The target is a HEPN domain-containing protein from Neisseriaceae: MIQPQDFLDFARSLPRDNETDDRVCIGRAYYAAMHKALEYAVESDYQYDHKEAGGTHSNLILYFEQQDGEALLVVADLLKKLKRKRTQADYRLDRNIYSNEAVQVLKYAETIFNELE

The starting design was a helical minibinder of 92 residues: MSDREARKLELVFEALDQLSPELRAEFNRRFNALVERRGEDAALQVLISLLELPEEQAEARLRSAGFSPDLARQLARQVVRVRAEDERRQAQ

Every effect on binding described here, like every structure, was computed rather than measured. The site was a mostly helical surface next to a loop carrying the target's Asn96 and Tyr98. It offered hydrogen bonding at Ser99, Asn100 and Gln104, nonpolar surface at Val103 and Tyr108, and positive charges that included Arg16, Lys81 and Lys107. The binder met it mainly with its first three helices. Each variant was built on the best design so far and compared with it.

The first variant combined D3A and A60Q, and the calculation disfavored it. Asp3, in the binder's first helix, had formed a salt bridge with the target's Lys81, while Ala60 in the fourth helix had no stable contact. Losing that bridge may have mattered, but the variant could not be placed reliably on the target.

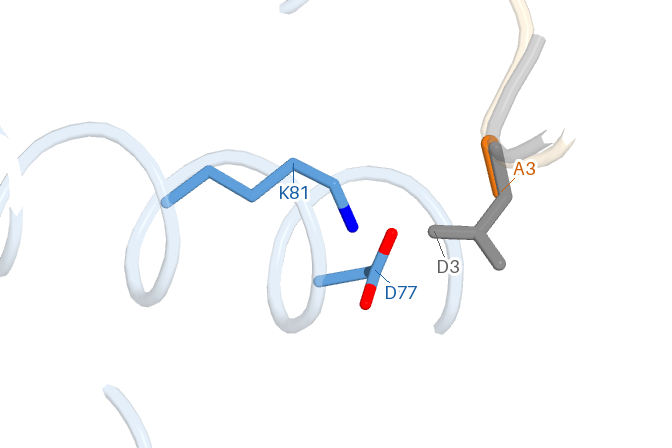
D3A beside the target's Asp77 and Lys81, with the old side chain in gray, the new one in orange and target residues in blue. Throughout, dashed lines are the polar contacts of just the one model drawn; the text goes by what most predictions agree on, which may be fewer bonds.

F13Y with Q90R gave a predicted gain. In the first helix, Phe13 had rested against the target's Lys85, Asn100, Glu101 and Gln104. Tyrosine stayed against Asn100 and Glu101 and added hydrogen bonds to Asn100 and Gln104, though the binder's Glu10 lost its bridge to the target's Arg84. A ring tipped with a hydroxyl plausibly suits such a polar patch. Arg90, in the fifth helix, found no lasting partner, but its contribution was not tested separately. Both mutations were carried forward.

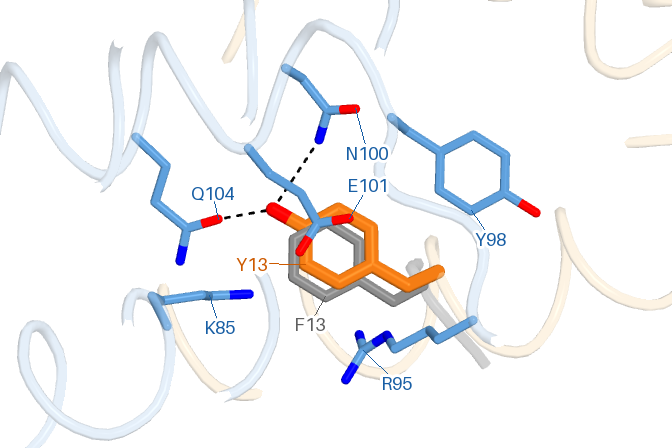
F13Y among the target's Lys85, Asn100, Glu101 and Gln104.

Next came M1F, Y13R and A65S, and a large predicted loss. The binder's Met1 had touched the target's Gln104 and Tyr108, while its Ala65 lay outside the interface. No dependable pose emerged. Trading the hydrogen-bonding ring of Tyr13 for a positive charge near the target's Lys85 is one possible cause.

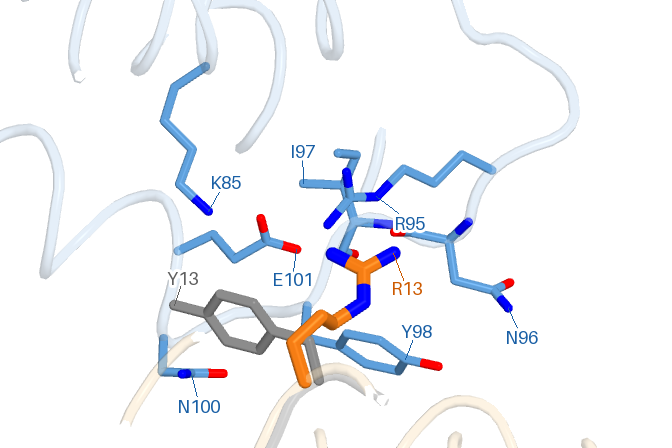
Y13R with the target's Lys85, Arg95, Asn100 and Glu101.

D3A on its own was disfavored. The binder's aspartate had bridged to the target's Lys81 while sitting near the like-charged Asp77, which alanine only grazed. In this pose the bridge was apparently worth more than relief from the repulsion, even with new packing between the binder's Ala6 and the target's Tyr108.

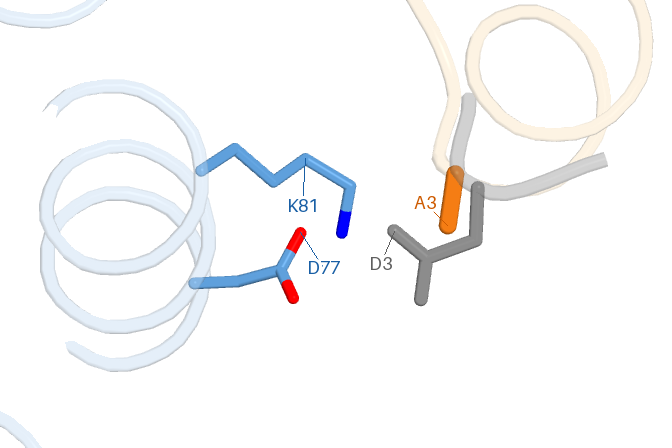
D3A next to the target's Asp77 and Lys81.

The calculation strongly disfavored L44W. Leu44, in the binder's third helix, had sat against the target's Val103, a simple pairing of nonpolar side chains. With tryptophan the binder had no well-defined placement, suggesting that the large double ring did not fit between the helices.

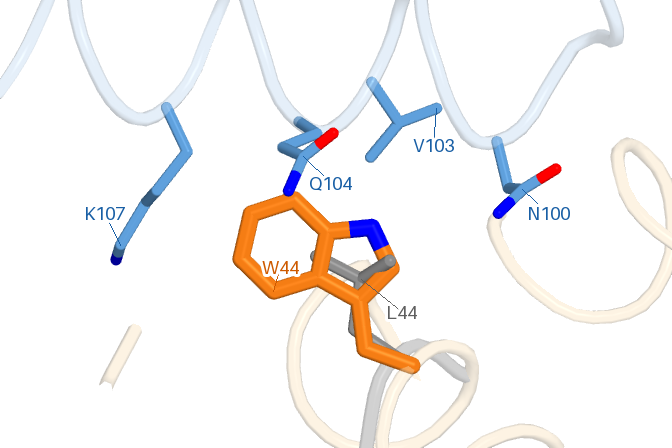
L44W facing the target's Asn100, Val103, Gln104 and Lys107.

E40D, also in the third helix, produced a predicted loss. Glu40 had formed salt bridges with the target's Arg12, Arg16 and Lys107. Aspartate still touched Val103 and Lys107, but bridged only to Arg12 and lay near the target's negative Glu110. The binder's Phe27 also lost its packing against the target's Tyr98, and its Asn28 lost a hydrogen bond to Ser99. Since the charge was unchanged, the shorter reach was the likely problem.

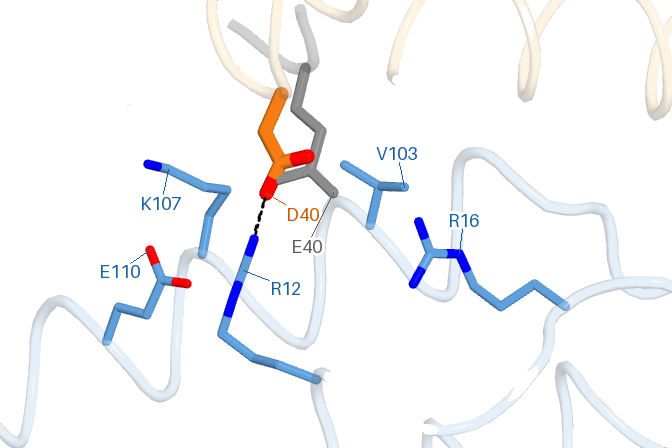
E40D with the target's Arg12, Arg16, Val103, Lys107 and Glu110.

Reversing a charge in the first helix with E10R was disfavored. Glu10 had paired with the target's Lys85, whereas arginine settled on no partner. A positive side chain probably had little to gain beside that lysine.

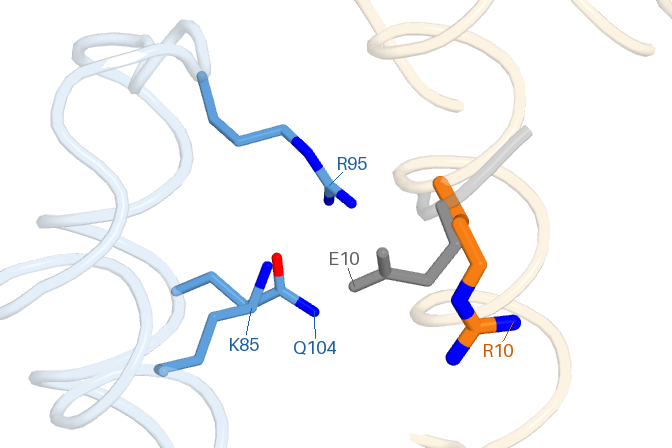
E10R near the target's Lys85, Arg95 and Gln104.

Y13F together with E52Q led to a predicted loss. Phenylalanine lacks the hydroxyl of the binder's Tyr13, which had hydrogen bonded to the target's Asn100 and Gln104, while Glu52 in the third helix had made no regular contact. This fits a useful role for the hydroxyl, although the second mutation and an uncertain pose leave room for doubt.

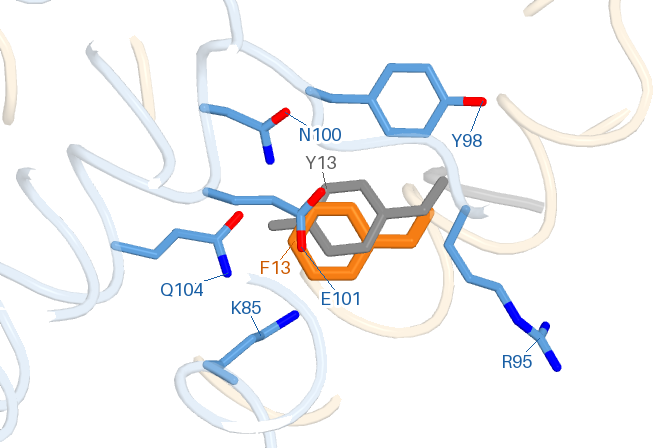
Y13F beside the target's Asn100, Glu101 and Gln104.

The pair D17S and E40S was strongly disfavored. Asp17 in the first helix had hydrogen bonded to the target's Asn96 and Tyr98, and the binder's Glu40 had engaged the cluster of Arg12, Arg16 and Lys107 opposite it. Short, neutral serines may have loosened two separate anchors at once, and the model found no convincing arrangement.

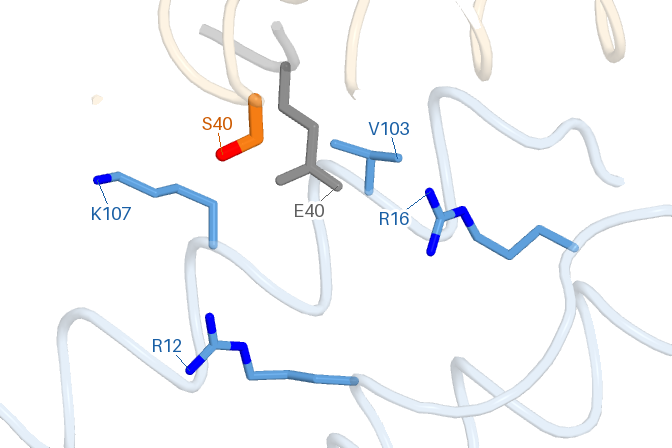
E40S with the target's Arg12, Arg16, Val103 and Lys107.

Introducing two lysines, D3K and L44K, brought a large predicted loss. One replaced the acid paired with the target's Lys81, and the other replaced the leucine against its Val103. The pose was unresolved, but charge repulsion and the cost of burying a charge are both reasonable explanations.

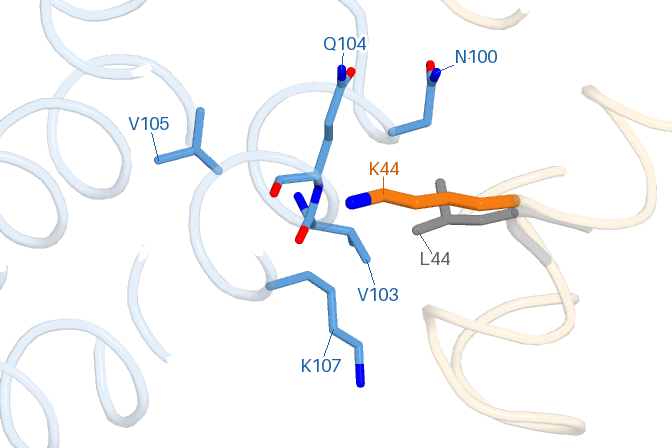
L44K opposite the target's Val103, Gln104 and Lys107.

L16I with N28D was also heavily disfavored. The binder's Leu16 had leaned on the target's Tyr98, and Asn28 in the second helix had hydrogen bonded to both the backbone and side chain of the target's Ser99. Aspartate cannot donate hydrogen bonds as an amide does, and isoleucine branches closer to the backbone than leucine. Either could have disturbed the fit, and there was no trustworthy pose to distinguish them.

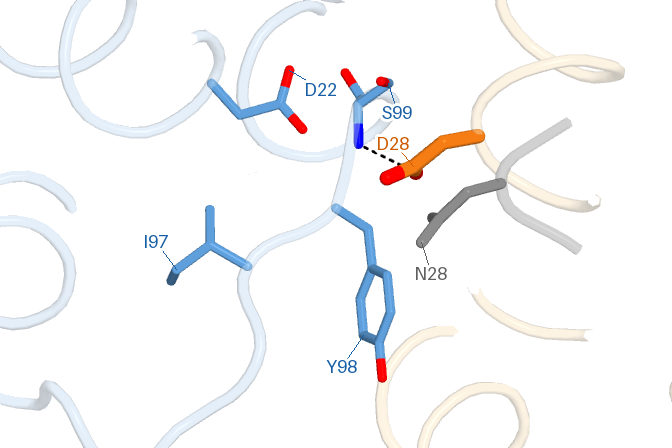
N28D near the target's Asp22, Ile97, Tyr98 and Ser99.

For A6I, L9A and E40K together, the predicted loss was large. In the first helix, Ala6 had only brushed the target and Leu9 had rested on its Gln104. The new contacts could not be established. Putting lysine where the binder's Glu40 had faced positive charges looks costly, though the other two mutations may have contributed.

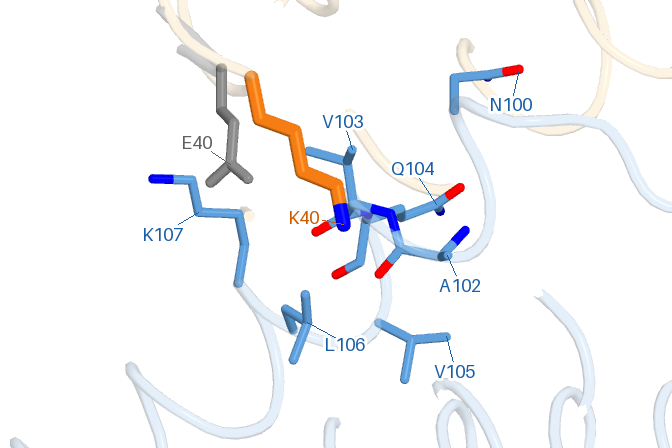
E40K beside the target's Val103, Gln104 and Lys107.

D17E was strongly favored by the calculation. Like aspartate, glutamate at this first-helix position hydrogen bonded to the target's Asn96 and Tyr98, but it traded a backbone hydrogen bond with Tyr98 for packing against that residue. Elsewhere, the binder's Met1 moved from the target's Gln104 to Lys107 and Thr111, and its Ala6 settled against the target's Lys81. The binder's Tyr13 gave up its packing with Asn100 and its hydrogen bond to Gln104. One extra methylene may have let the helix sit more comfortably while still reaching the loop. This became the best design so far.

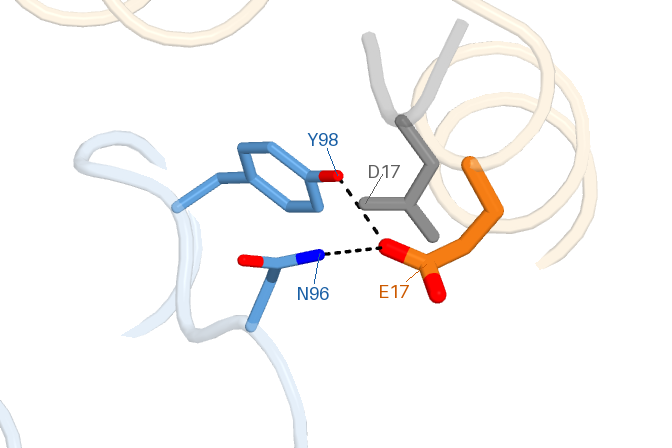
D17E at the target's Asn96 and Tyr98.

Combining D3A with P21E yielded a predicted gain, and both mutations were kept. The binder shifted on the target. Pro21 in the second helix had made no persistent contact, but glutamate hydrogen bonded to the target's Asn96 and Tyr98 and lay against Tyr98. Position 3 left the target's Asp77 and Lys81, with alanine now meeting Val74 and Glu115 and making a backbone hydrogen bond to the latter. The binder's Ala6 moved onto the target's Leu78, and its Leu9 onto Tyr108. D3A alone had been disfavored earlier, so its effect may depend on the pose, or P21E may have outweighed its cost.

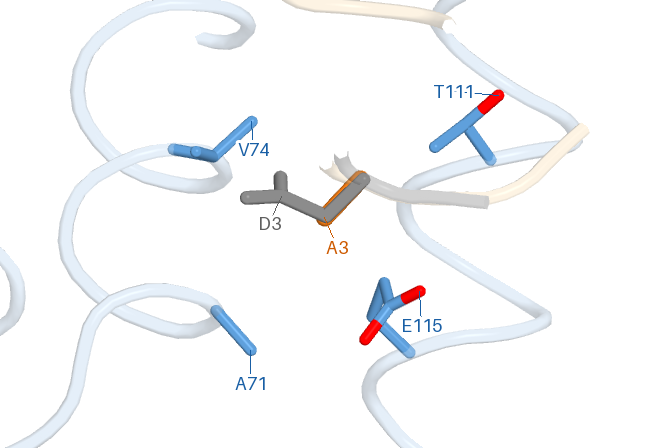
D3A with the target's Ala71, Val74, Thr111 and Glu115.

E10Y was essentially neutral in the calculation and was not kept. In the shifted pose, the binder's Glu10 had bridged to the target's Lys81 and touched Leu78 and Tyr108, but lay near the negative Asp77. Tyrosine rested against Asp77 and Lys81 and made a backbone hydrogen bond to Tyr108, while the binder's Glu17 took up a bridge to Lys81. These exchanges seem to have cancelled out.

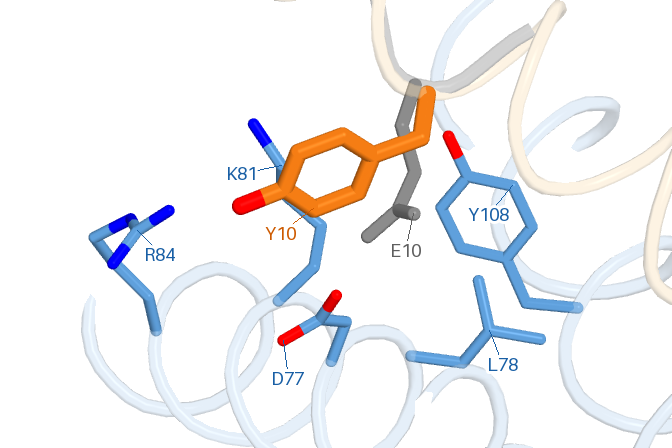
E10Y among the target's Asp77, Leu78, Lys81, Arg84 and Tyr108.

A variant carrying A6D, E10D and L44S showed a large predicted loss. The binder's Ala6 had nestled against the target's Leu78 and Thr111, and its Leu44 against Val103 and Lys107. Making both polar while shortening the acid that reached the target's Lys81 plausibly undermined the packing, though no clear pose was available to confirm it.

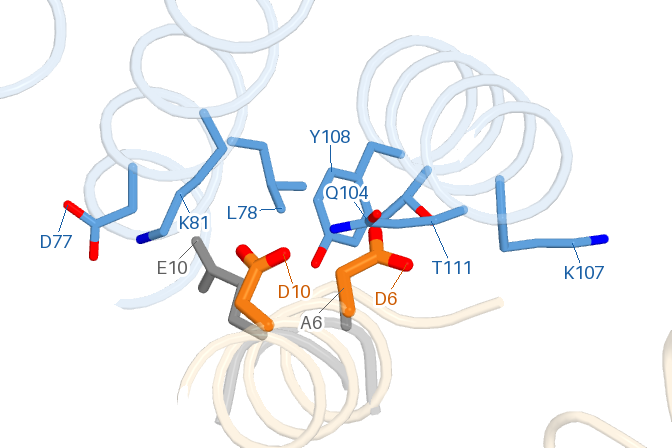
E10D and A6D near the target's Asp77, Leu78, Lys81, Tyr108 and Thr111.

E10V, L23S and L44V were favored as a set, and all three were retained. The binder's Val10 kept contact with the target's Tyr108, giving up Leu78 and the Lys81 bridge but removing a negative charge near Asp77. Its Val44 touched the target's Lys107 and no longer Val103, while position 23 in the second helix had no stable contact before or after. Less repulsion may have helped, but the contacts do not fully explain the gain.

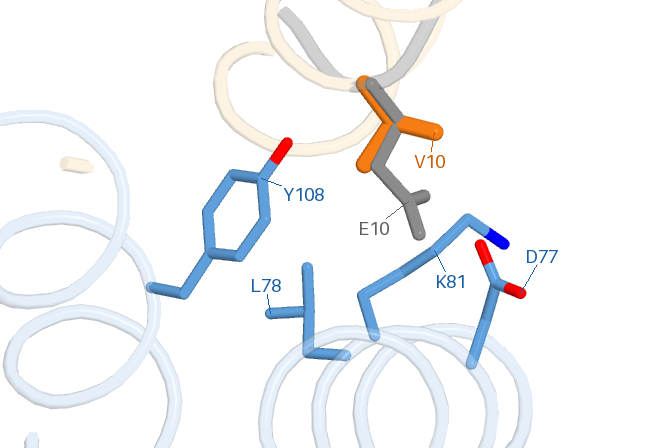
E10V beside the target's Asp77, Leu78, Lys81 and Tyr108.

That variant was the best overall, strongly favored over the start and with a confidently predicted interface. It carried D3A, E10V, F13Y, D17E, P21E, L23S, L44V and Q90R: MSAREARKLVLVYEALEQLSEESRAEFNRRFNALVERRGEDAAVQVLISLLELPEEQAEARLRSAGFSPDLARQLARQVVRVRAEDERRRAQ

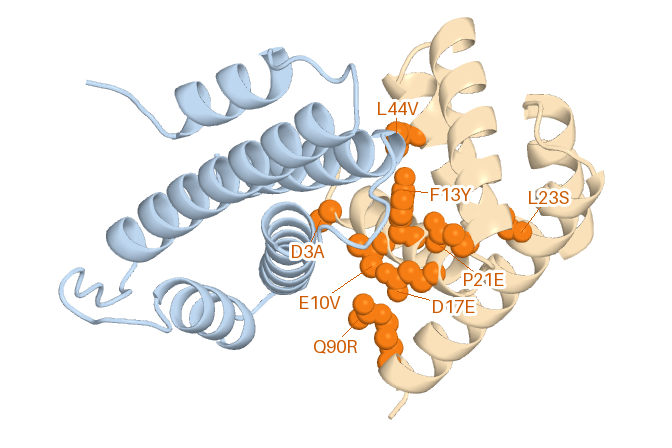
The final complex, with the target in pale blue, the binder in pale orange and side chains that differ from the start as orange spheres.

The predictions favor a binder that meets the target's stretch from Asn96 to Asn100 with hydrogen bonds. In the final model, these came from the binder's Tyr13, Glu21, Asn28 and Asn32. They also favor acids long enough to reach their partners, since glutamate was preferred to aspartate in single mutations at binder positions 17 and 40. Those glutamates ended up paired with the target's Arg84 and Arg16, respectively, while the binder's Asp41 and Arg90 bridged to the target's Lys107 and Glu70.

Around these polar anchors, the favored design had modest nonpolar side chains at binder positions 3, 6, 10 and 44, although most of the evidence for them came from combined mutations. The calculations argue most directly against great bulk at 44, a shortened acid at 40 and, in the earlier pose, arginine at 10 or alanine alone at 3. More tentatively, they discourage polar residues at 6 and 44, removing the acid at 40, and replacing the tyrosine at 13 or the amide at 28.